Redesigning an antibody interface against FliT

The target was the flagellar protein FliT from Burkholderiaceae: MNSRELAASLLTLSLSIERAALEADWLEAARLGEERSPLLMLLTADADDETRDIARRIQAINESVLTMAAIGKDELQTEYRVAMSRTNATKEYHRIAML

The starting antibody Fv, numbered sequentially along each chain, was: VH: EVQLQESGPGLVQPSQSLSITCTVSGFSLSSYIVHWVRQSPGKGLEWLGVIYLNGVTEYNAAFISRLSISKDNSKSQVFFKMNSLQTNDTAIYFCVRGRQRGNTMVYWGQGTLVTVSA VL: DVLMTQTPLSLPVSLGDQASISCRSSQTLLDEYSYTLLEWYLQKPGQSPKLLIYKVSNRFSGVPDRFSGSGSGTDFTLKISRVEAADLGVYYCFQRTFKTKTFGGGTKLEIK

Backbone model:
């Protein structure tokens, strides 16, 4: 998968995670997150401006999803927040966005 | 126990607006989304719209110009407003809770009959 | 908007028969992830609709295995392998693949 294909896949997955969260489908949001995670690990430190812009969009989407998870105290919302806090995904997005 | 209860006017005259309040219990509007659906003899079931966790709405394109959905999480209420009613808007109106798996419409209110007649 | 056409409008059966209900969409029901969000509901007289099948073929909790859904693209089918009295009522297909969600016109399953 080339760099452009990777960035497009990451953005598409991230938008679908946001859609799942919007619909309160936290199990699907988590499943898509597991699909996205290995692709995130393929991002390199030598990202171009387009890739950095996509990373900033993904970070904004992730913050939107976490905000929706934090609105309520339902078991699935809480489990989603806990799972996201235990991964390095947010840290990797921030690292890529600062390049 | 999950419950949704619609409260509407019953009778509305043509060209007037319809307002229905859906009062929910047994769950929080901060954790579940709510759909609106109507049922009439002529058209069967029609999906009208949905309000999402963050208050964003989506509407059936046929109704978007005259339909507004809002909610107040602290009051456990969802509000449905539809303008410019005509006689073919006579229907039973339902609020319906989505499920957190697949966003399927599982929990339906009892429905409220709205009759549009001169 | 996506038009959902159900056939037949009325399906008379004898108890124990197999029943087959068709739902056709005006365009391919496929989202950007290759998911088809096609559902089937049963409404009995005086009751609200009840979910039977979601994502084309997945039975909802408590739905007997005599109900099965199938299809892809624009053509979808609900089958009931042995109709029981509890299965009588109106069946609706429903798509939520797209922004505007749409029901089919309904199929009344009734005794001959």
């Amino acid at each position: 998968m080339n760099s452009r294909e990777l960035a497009a896949s990451l953005l598409t997955l991230s938008l679908s995670i946001e859609r799942a969260a919007l619909e309160a489908d936290w199990l699907e949001a988590a499943r898509l997150g597991e699909e996205r995670s290995p692709l995130l690990m393929l991002l390199t430190a030598d990202a171009d401006d387009e890739t950095r812009d996509i990373a900033r969009r993904i970070q904004a989407i992730n913050e939107s999803v976490l905000t929706m998870a934090a609105i309520g105290k339902d078991e699935l919302q809480t489990e989603y927040r806990v799972a996201m806090s235990r991964t390095n995904a947010t840290k990797e997005y921030h690292r890529i966005a600062m390049l | 126990e999950v419950q949704l209860q619609e409260s509407g006017p019953g009778l509305v005259q043509p060209s007037q607006s319809l307002s229905i309040t859906c009062t929910v219990s047994g769950f929080s509007l901060s954790s579940y989304i709510v759909h609106w659906v109507r049922q009439s003899p002529g058209k069967g079931l029609e999906w009208l719209g949905v309000i999402y966790l963050n208050g964003v709405t989506e509407y059936n394109a046929a109704f978007i110009s005259r339909l507004s959905i809002s909610k107040d999480n602290s009051k456990s209420q969802v509000f449905f407003k539809m303008n410019s009613l005509q006689t073919n808007d006579t229907a039973i109106y339902f609020c319906v809770r989505g499920r957190q798996r697949g966003n399927t419409m599982v929990y339906w209110g009892q429905g409220t009959l709205v009759t549009v007649s001169a | 908007d996506v038009l959902m056409t159900q056939t037949p409008l009325s399906l008379p059966v004898s108890l124990g028969d197999q029943a087959s209900i068709s739902c056709r969409s005006s365009q391919t029901l496929l989202d950007e992830y290759s998911y088809t969000l096609l559902e089937w509901y049963l409404q009995k007289p005086g009751q609200s609709p009840k979910l039977l099948i979601y994502k084309v073929s997945n039975r909802f909790s408590g739905v007997p295995d005599r109900f099965s859904g199938s299809g892809s693209g624009t053509d979808f089918t609900l089958k009931i392998s042995r109709v029981e009295a509890a299965d009588l009522g109106v069946y609706y297909c429903f798509q939520r693949t797209f922004k505007t969600k749409t029901f089919g016109g309904g199929t009344k399953l009734e005794i001959k």

All structures and changes in binding described here were computed, with none measured in an experiment.

The first design combined VH Y52F and VH Q100R. Y52, in CDR-H2, lay against the target's L22 and E23, while Q100, in CDR-H3, touched A24 and L76 and hydrogen-bonded to D74. Computed binding went up, making this design the incumbent. F52 kept the tyrosine's contacts, and R100 formed salt bridges with target D74 and E75 while still touching L76. Placing a positive charge beside this acidic loop probably helped, though the two substitutions were not separated.

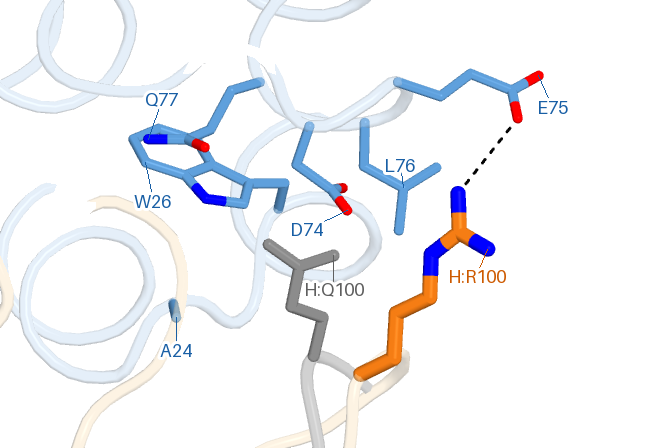
VH Q100R near target D74, E75 and L76, with the old side chain in gray, the new one in orange and target residues in blue. Dashes in these pictures mark polar contacts in a single prediction; only those that persist from model to model count as bonds in the text.

Next came VH S31L, F52Y and E58Q. S31, in CDR-H1, touched target D74 and hydrogen-bonded to Q77, F52 rested on L22 and E23, and E58 formed a salt bridge with R19. The design was predicted to bind much more weakly, and no reliable complex emerged. Tyrosine had been accommodated at 52 before, so losing the serine's hydroxyl or the glutamate's charge seemed the likelier cause.

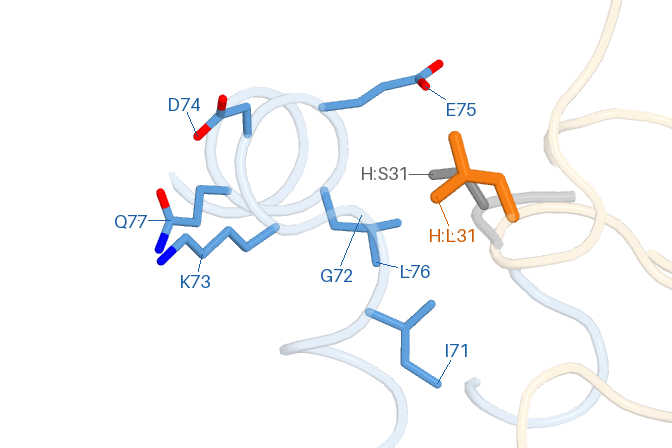
VH S31L beside the target stretch from I71 to Q77.

VH E58Y, VH N103D and VL Y33L were tried together. E58 paired with target R19, N103 touched E23, and VL Y33, in CDR-L1, lay against L15 and S16. Computed binding went down. Y58 found no lasting partner, D103 brought a negative charge close to E23, and VL L33 touched target S16 and L32. VL D31 and E32 formed salt bridges with R19, but apparently could not make up for the lost pairing and the new repulsion.

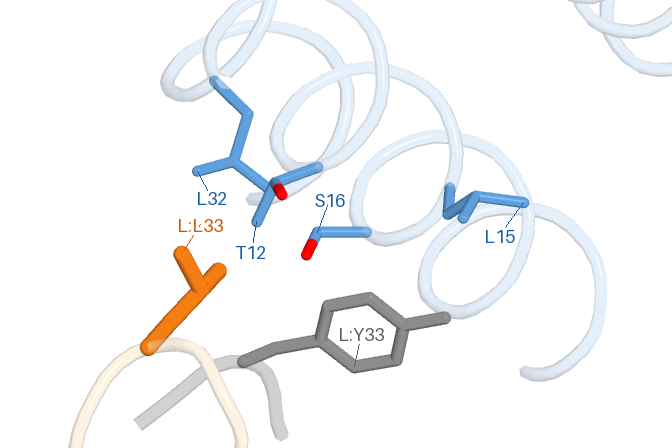
VL Y33L with target T12, L15, S16 and L32.

VH I33Y changed a single CDR-H1 residue that sat against target E23. Computed binding fell sharply, and the antibody could not be placed with confidence. A tyrosine ring may simply have been too large for the space beside this helix.

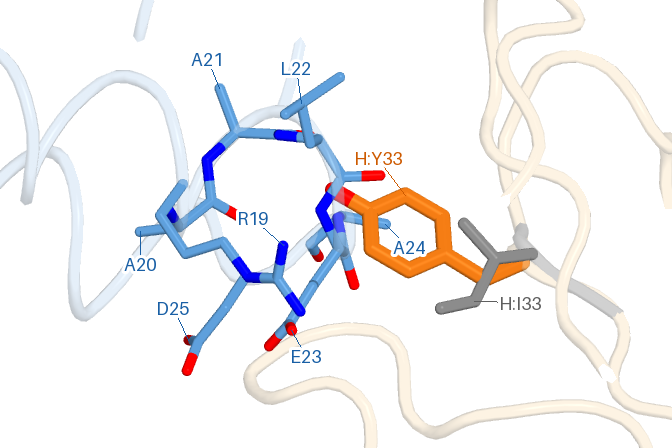
VH I33Y laid onto the incumbent's pose, beside target R19 through D25.

VH R100L replaced the arginine that paired with target D74 and E75 and touched L76. This design was predicted to bind more weakly. The leucine touched only A24, and the VL contacts with target L15 and E28 also disappeared. As the only substitution, it gave good evidence that the arginine mattered, probably through its charge and reach.

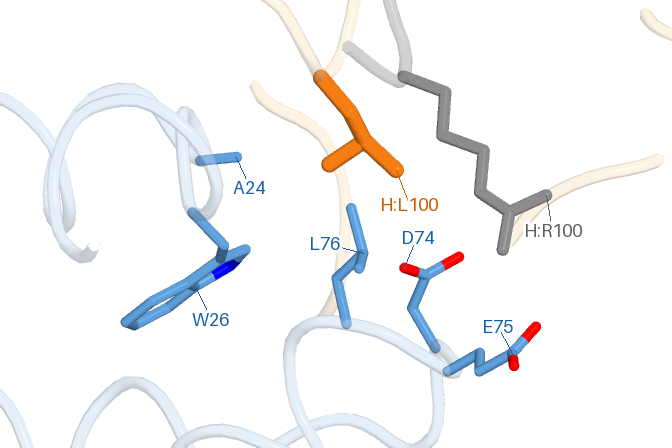
VH R100L with target A24, D74, E75 and L76.

Another design joined VH S31D to VH R100G. Both original residues met target D74, the serine also bonding to Q77 and the arginine reaching E75 and L76. Computed binding dropped steeply, leaving no trustworthy pose. Removing a positive charge and adding a negative one near an acidic loop was a plausible explanation, as was the extra flexibility of glycine.

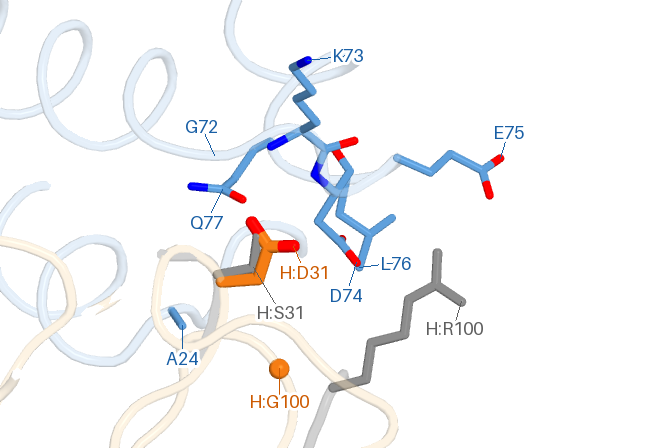
VH S31D and R100G laid onto the incumbent's pose, near target D74, E75 and Q77.

VH S31H and N103K altered the serine beside target D74 and Q77 and the asparagine against E23. The pair was predicted to bind far more weakly, with no dependable geometry. Lysine might have been expected to suit E23, but either larger side chain could have crowded the interface.

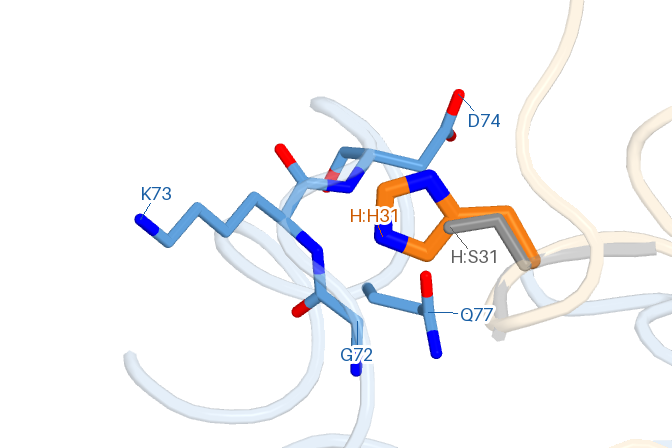
VH S31H laid onto the incumbent's pose, near target D74 and Q77.

Within CDR-H3, VH R100I was combined with G102H. R100 held the salt bridges to target D74 and E75, while G102 only grazed D25. Computed binding went down a long way. I100 kept contact with L76 but had no charge to offer, and H102 gained no real hold on D25. The fall exceeded that for R100L, so the branched isoleucine or the loss of glycine may also have strained the loop.

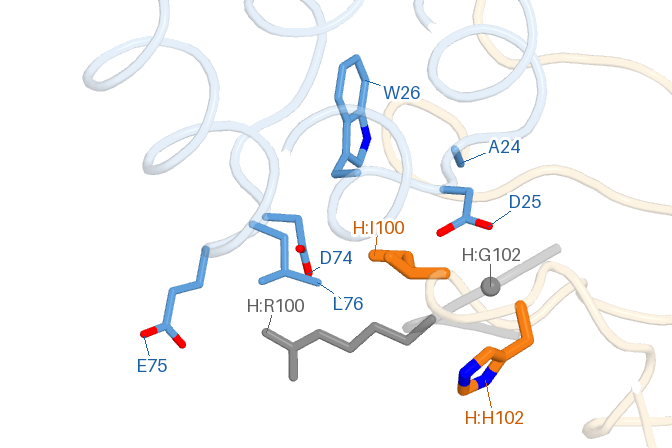
VH R100I and G102H with target D25, D74, E75 and L76.

VH S31V and L53F followed. S31 met target D74 and Q77, and L53, in CDR-H2, leaned on A24 and W26. Predicted binding was much weaker, and the complex could not be modelled convincingly. Valine could not supply the serine's side-chain hydrogen bond and phenylalanine needed more room than leucine, so either might have been responsible.

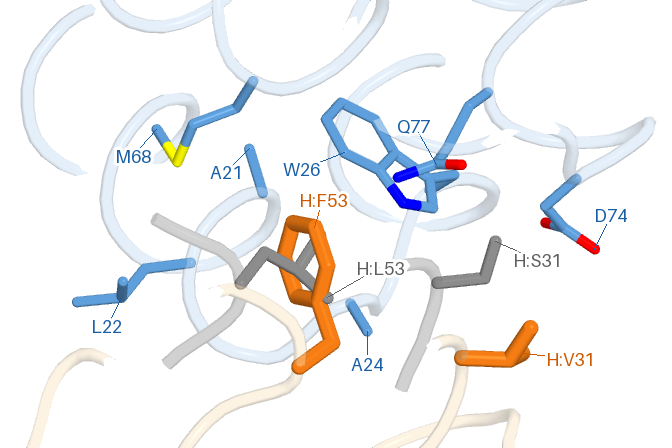
VH L53F and S31V near target A24, W26, D74 and Q77.

VH F52K was paired with VL Y33W, changing the ring on target L22 and E23 and the ring on L15 and S16. The result was a large drop in computed binding and no settled pose. Lysine gave up a flat surface against L22, while tryptophan added bulk against a helix, but their effects could not be told apart.

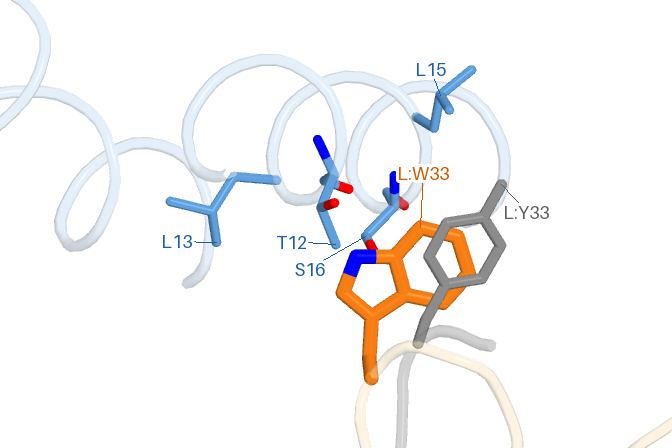
VL Y33W laid onto the incumbent's pose, beside target T12, L13, L15 and S16.

VL Y33I on its own replaced the tyrosine lying on target L15 and S16. It was predicted to bind more tightly and became the incumbent, keeping VH F52 and R100. The isoleucine touched target S16 and L32, suggesting that a compact hydrophobic side chain fitted here better than a ring. Leucine had made the same contacts earlier, so that design's decline may have come from its VH substitutions.

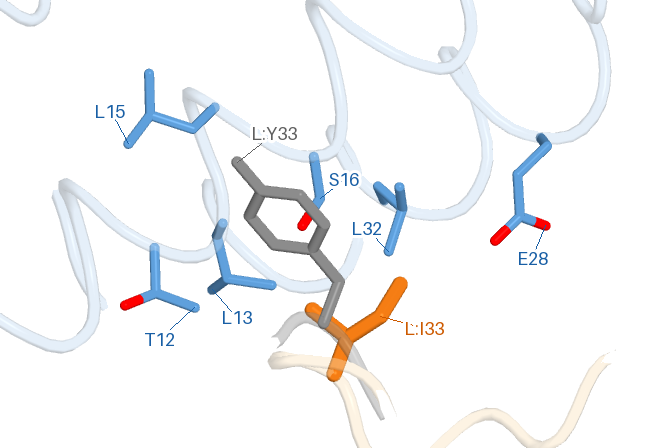
VL Y33I with target L15, S16 and L32.

VH S30A and S31F changed neighboring serines. S30 touched target I71 and hydrogen-bonded to Q77 through the backbone, while S31 contacted D74 and Q77. Computed binding went down heavily, without a credible pose. Alanine could in principle keep a backbone bond, which made the bulky phenylalanine the stronger suspect.

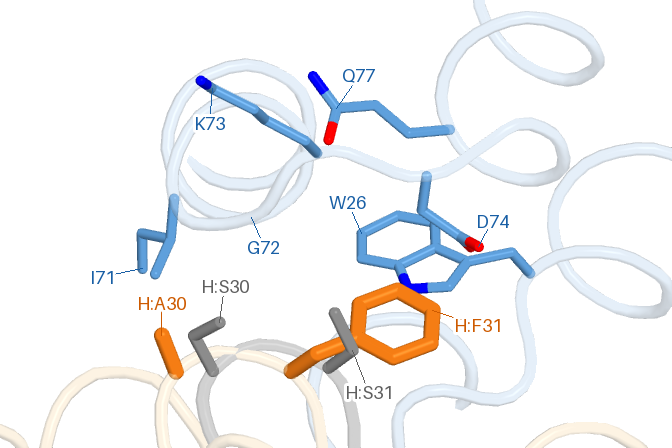
VH S31F and S30A near target I71, D74 and Q77.

Three conservative substitutions came next: VH I33V, L53I and R101K. The original residues touched target E23, A24 with W26, and L27, respectively. Computed binding rose, and all three were carried forward. V33 stayed against E23, I53 shifted to M68, and K101 only brushed D25, while R100 added close contact with D74. Small changes in shape may have let the loops sit better, though no single substitution could be credited.

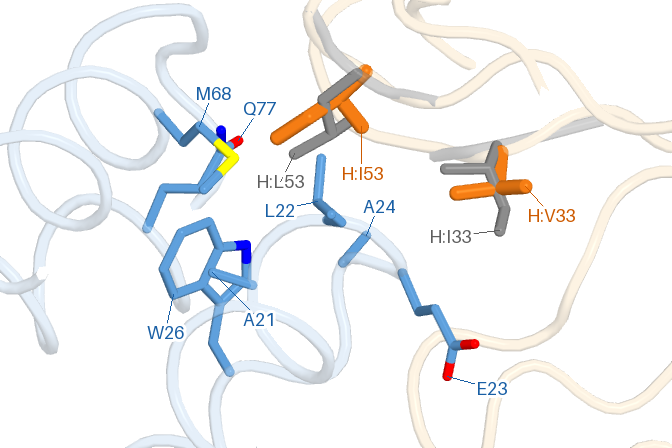
VH L53I and I33V with target E23, A24, W26 and M68.

VH Y32L was combined with VL Y35G. VH Y32 only skimmed target A24 and D74, whereas VL Y35 rested on E28 and hydrogen-bonded to both E28 and R31. This design was predicted to bind more tightly and took over as the incumbent. VH L32 grazed A24, and VL G35 made no steady contact. VL E32 now touched target T12, and VL I33 traded target L32 for L15 and R19, while VH R100 lost its added packing on D74. Removing a ring may have let CDR-L1 settle along the helix, but the contacts did not clearly explain the gain.

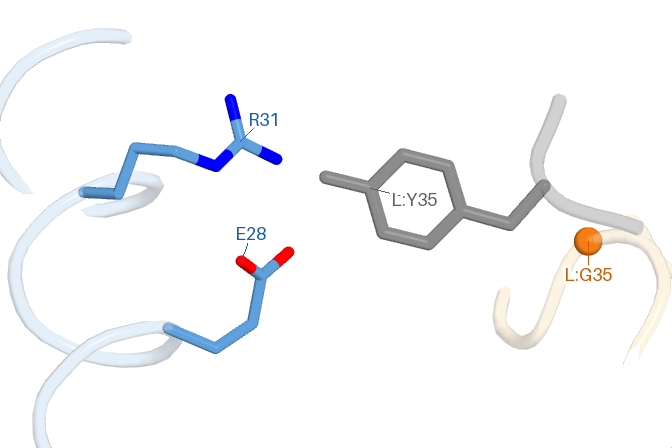
VL Y35G with target E28 and R31.

VH V33H and VL E32N changed the valine against target E23 and the glutamate against T12. Computed binding fell markedly. H33 still touched E23, but N32 made only glancing contact with T12 and S16, and VL I33 lost R19. As with tyrosine, a ring at VH 33 may have fitted poorly, although the loosening of CDR-L1 could also have contributed.

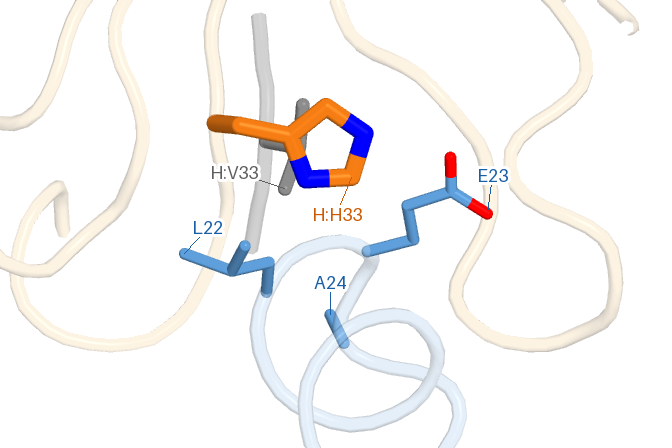
VH V33H with target L22, E23 and A24.

The best design overall carried VH Y32L, I33V, Y52F, L53I, Q100R and R101K, together with VL Y33I and Y35G. It was predicted to bind much more tightly than the starting antibody, with a confidently modelled interface.

Its sequence was: VH: EVQLQESGPGLVQPSQSLSITCTVSGFSLSSLVVHWVRQSPGKGLEWLGVIFINGVTEYNAAFISRLSISKDNSKSQVFFKMNSLQTNDTAIYFCVRGRRKGNTMVYWGQGTLVTVSA VL: DVLMTQTPLSLPVSLGDQASISCRSSQTLLDEISGTLLEWYLQKPGQSPKLLIYKVSNRFSGVPDRFSGSGSGTDFTLKISRVEAADLGVYYCFQRTFKTKTFGGGTKLEIK

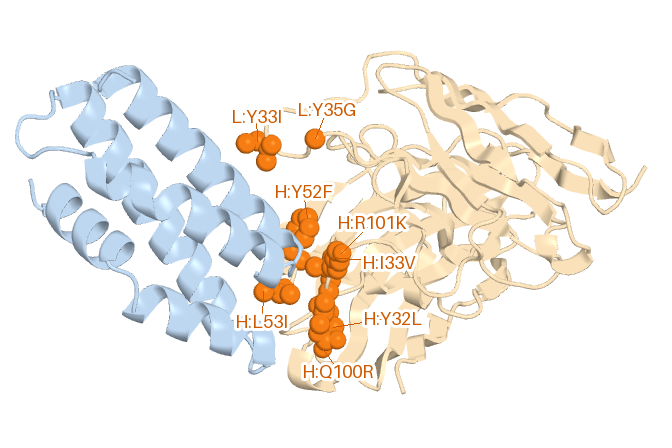
The whole final complex, with the target in pale blue, the antibody in pale orange and the side chains that differ from the start as orange spheres.

The predictions favored a binder that met FliT's charged residues with opposite charges. The clearest case was arginine at VH 100, paired with target D74, where every design with an uncharged replacement fared worse. In the best model, VH E58 also paired with target R19 and VL R96 with E23, while VL K101 remained close to the like-charged R19.

Around those pairs, the predictions favored modest side chains: valine at VH 33 against target E23, isoleucine at VH 53 against M68, and isoleucine at VL 33 against L15 and R19. An aromatic ring suited VH 52, over L22 and E23. The serines at VH 30 and 31 held Q77, VH G102 made a backbone hydrogen bond to D25, and VH N103 and VL E32 rested on E23 and T12. The tyrosines at VH 32 and VL 35 were dispensable.

The predictions argued against rings at VH 33, giving up the charge at VH 100, and probably adding acidic residues near target E23 or D74. Every design that replaced VH S31 also lost its pose, and although each carried other substitutions, keeping that small polar residue looked the safest choice.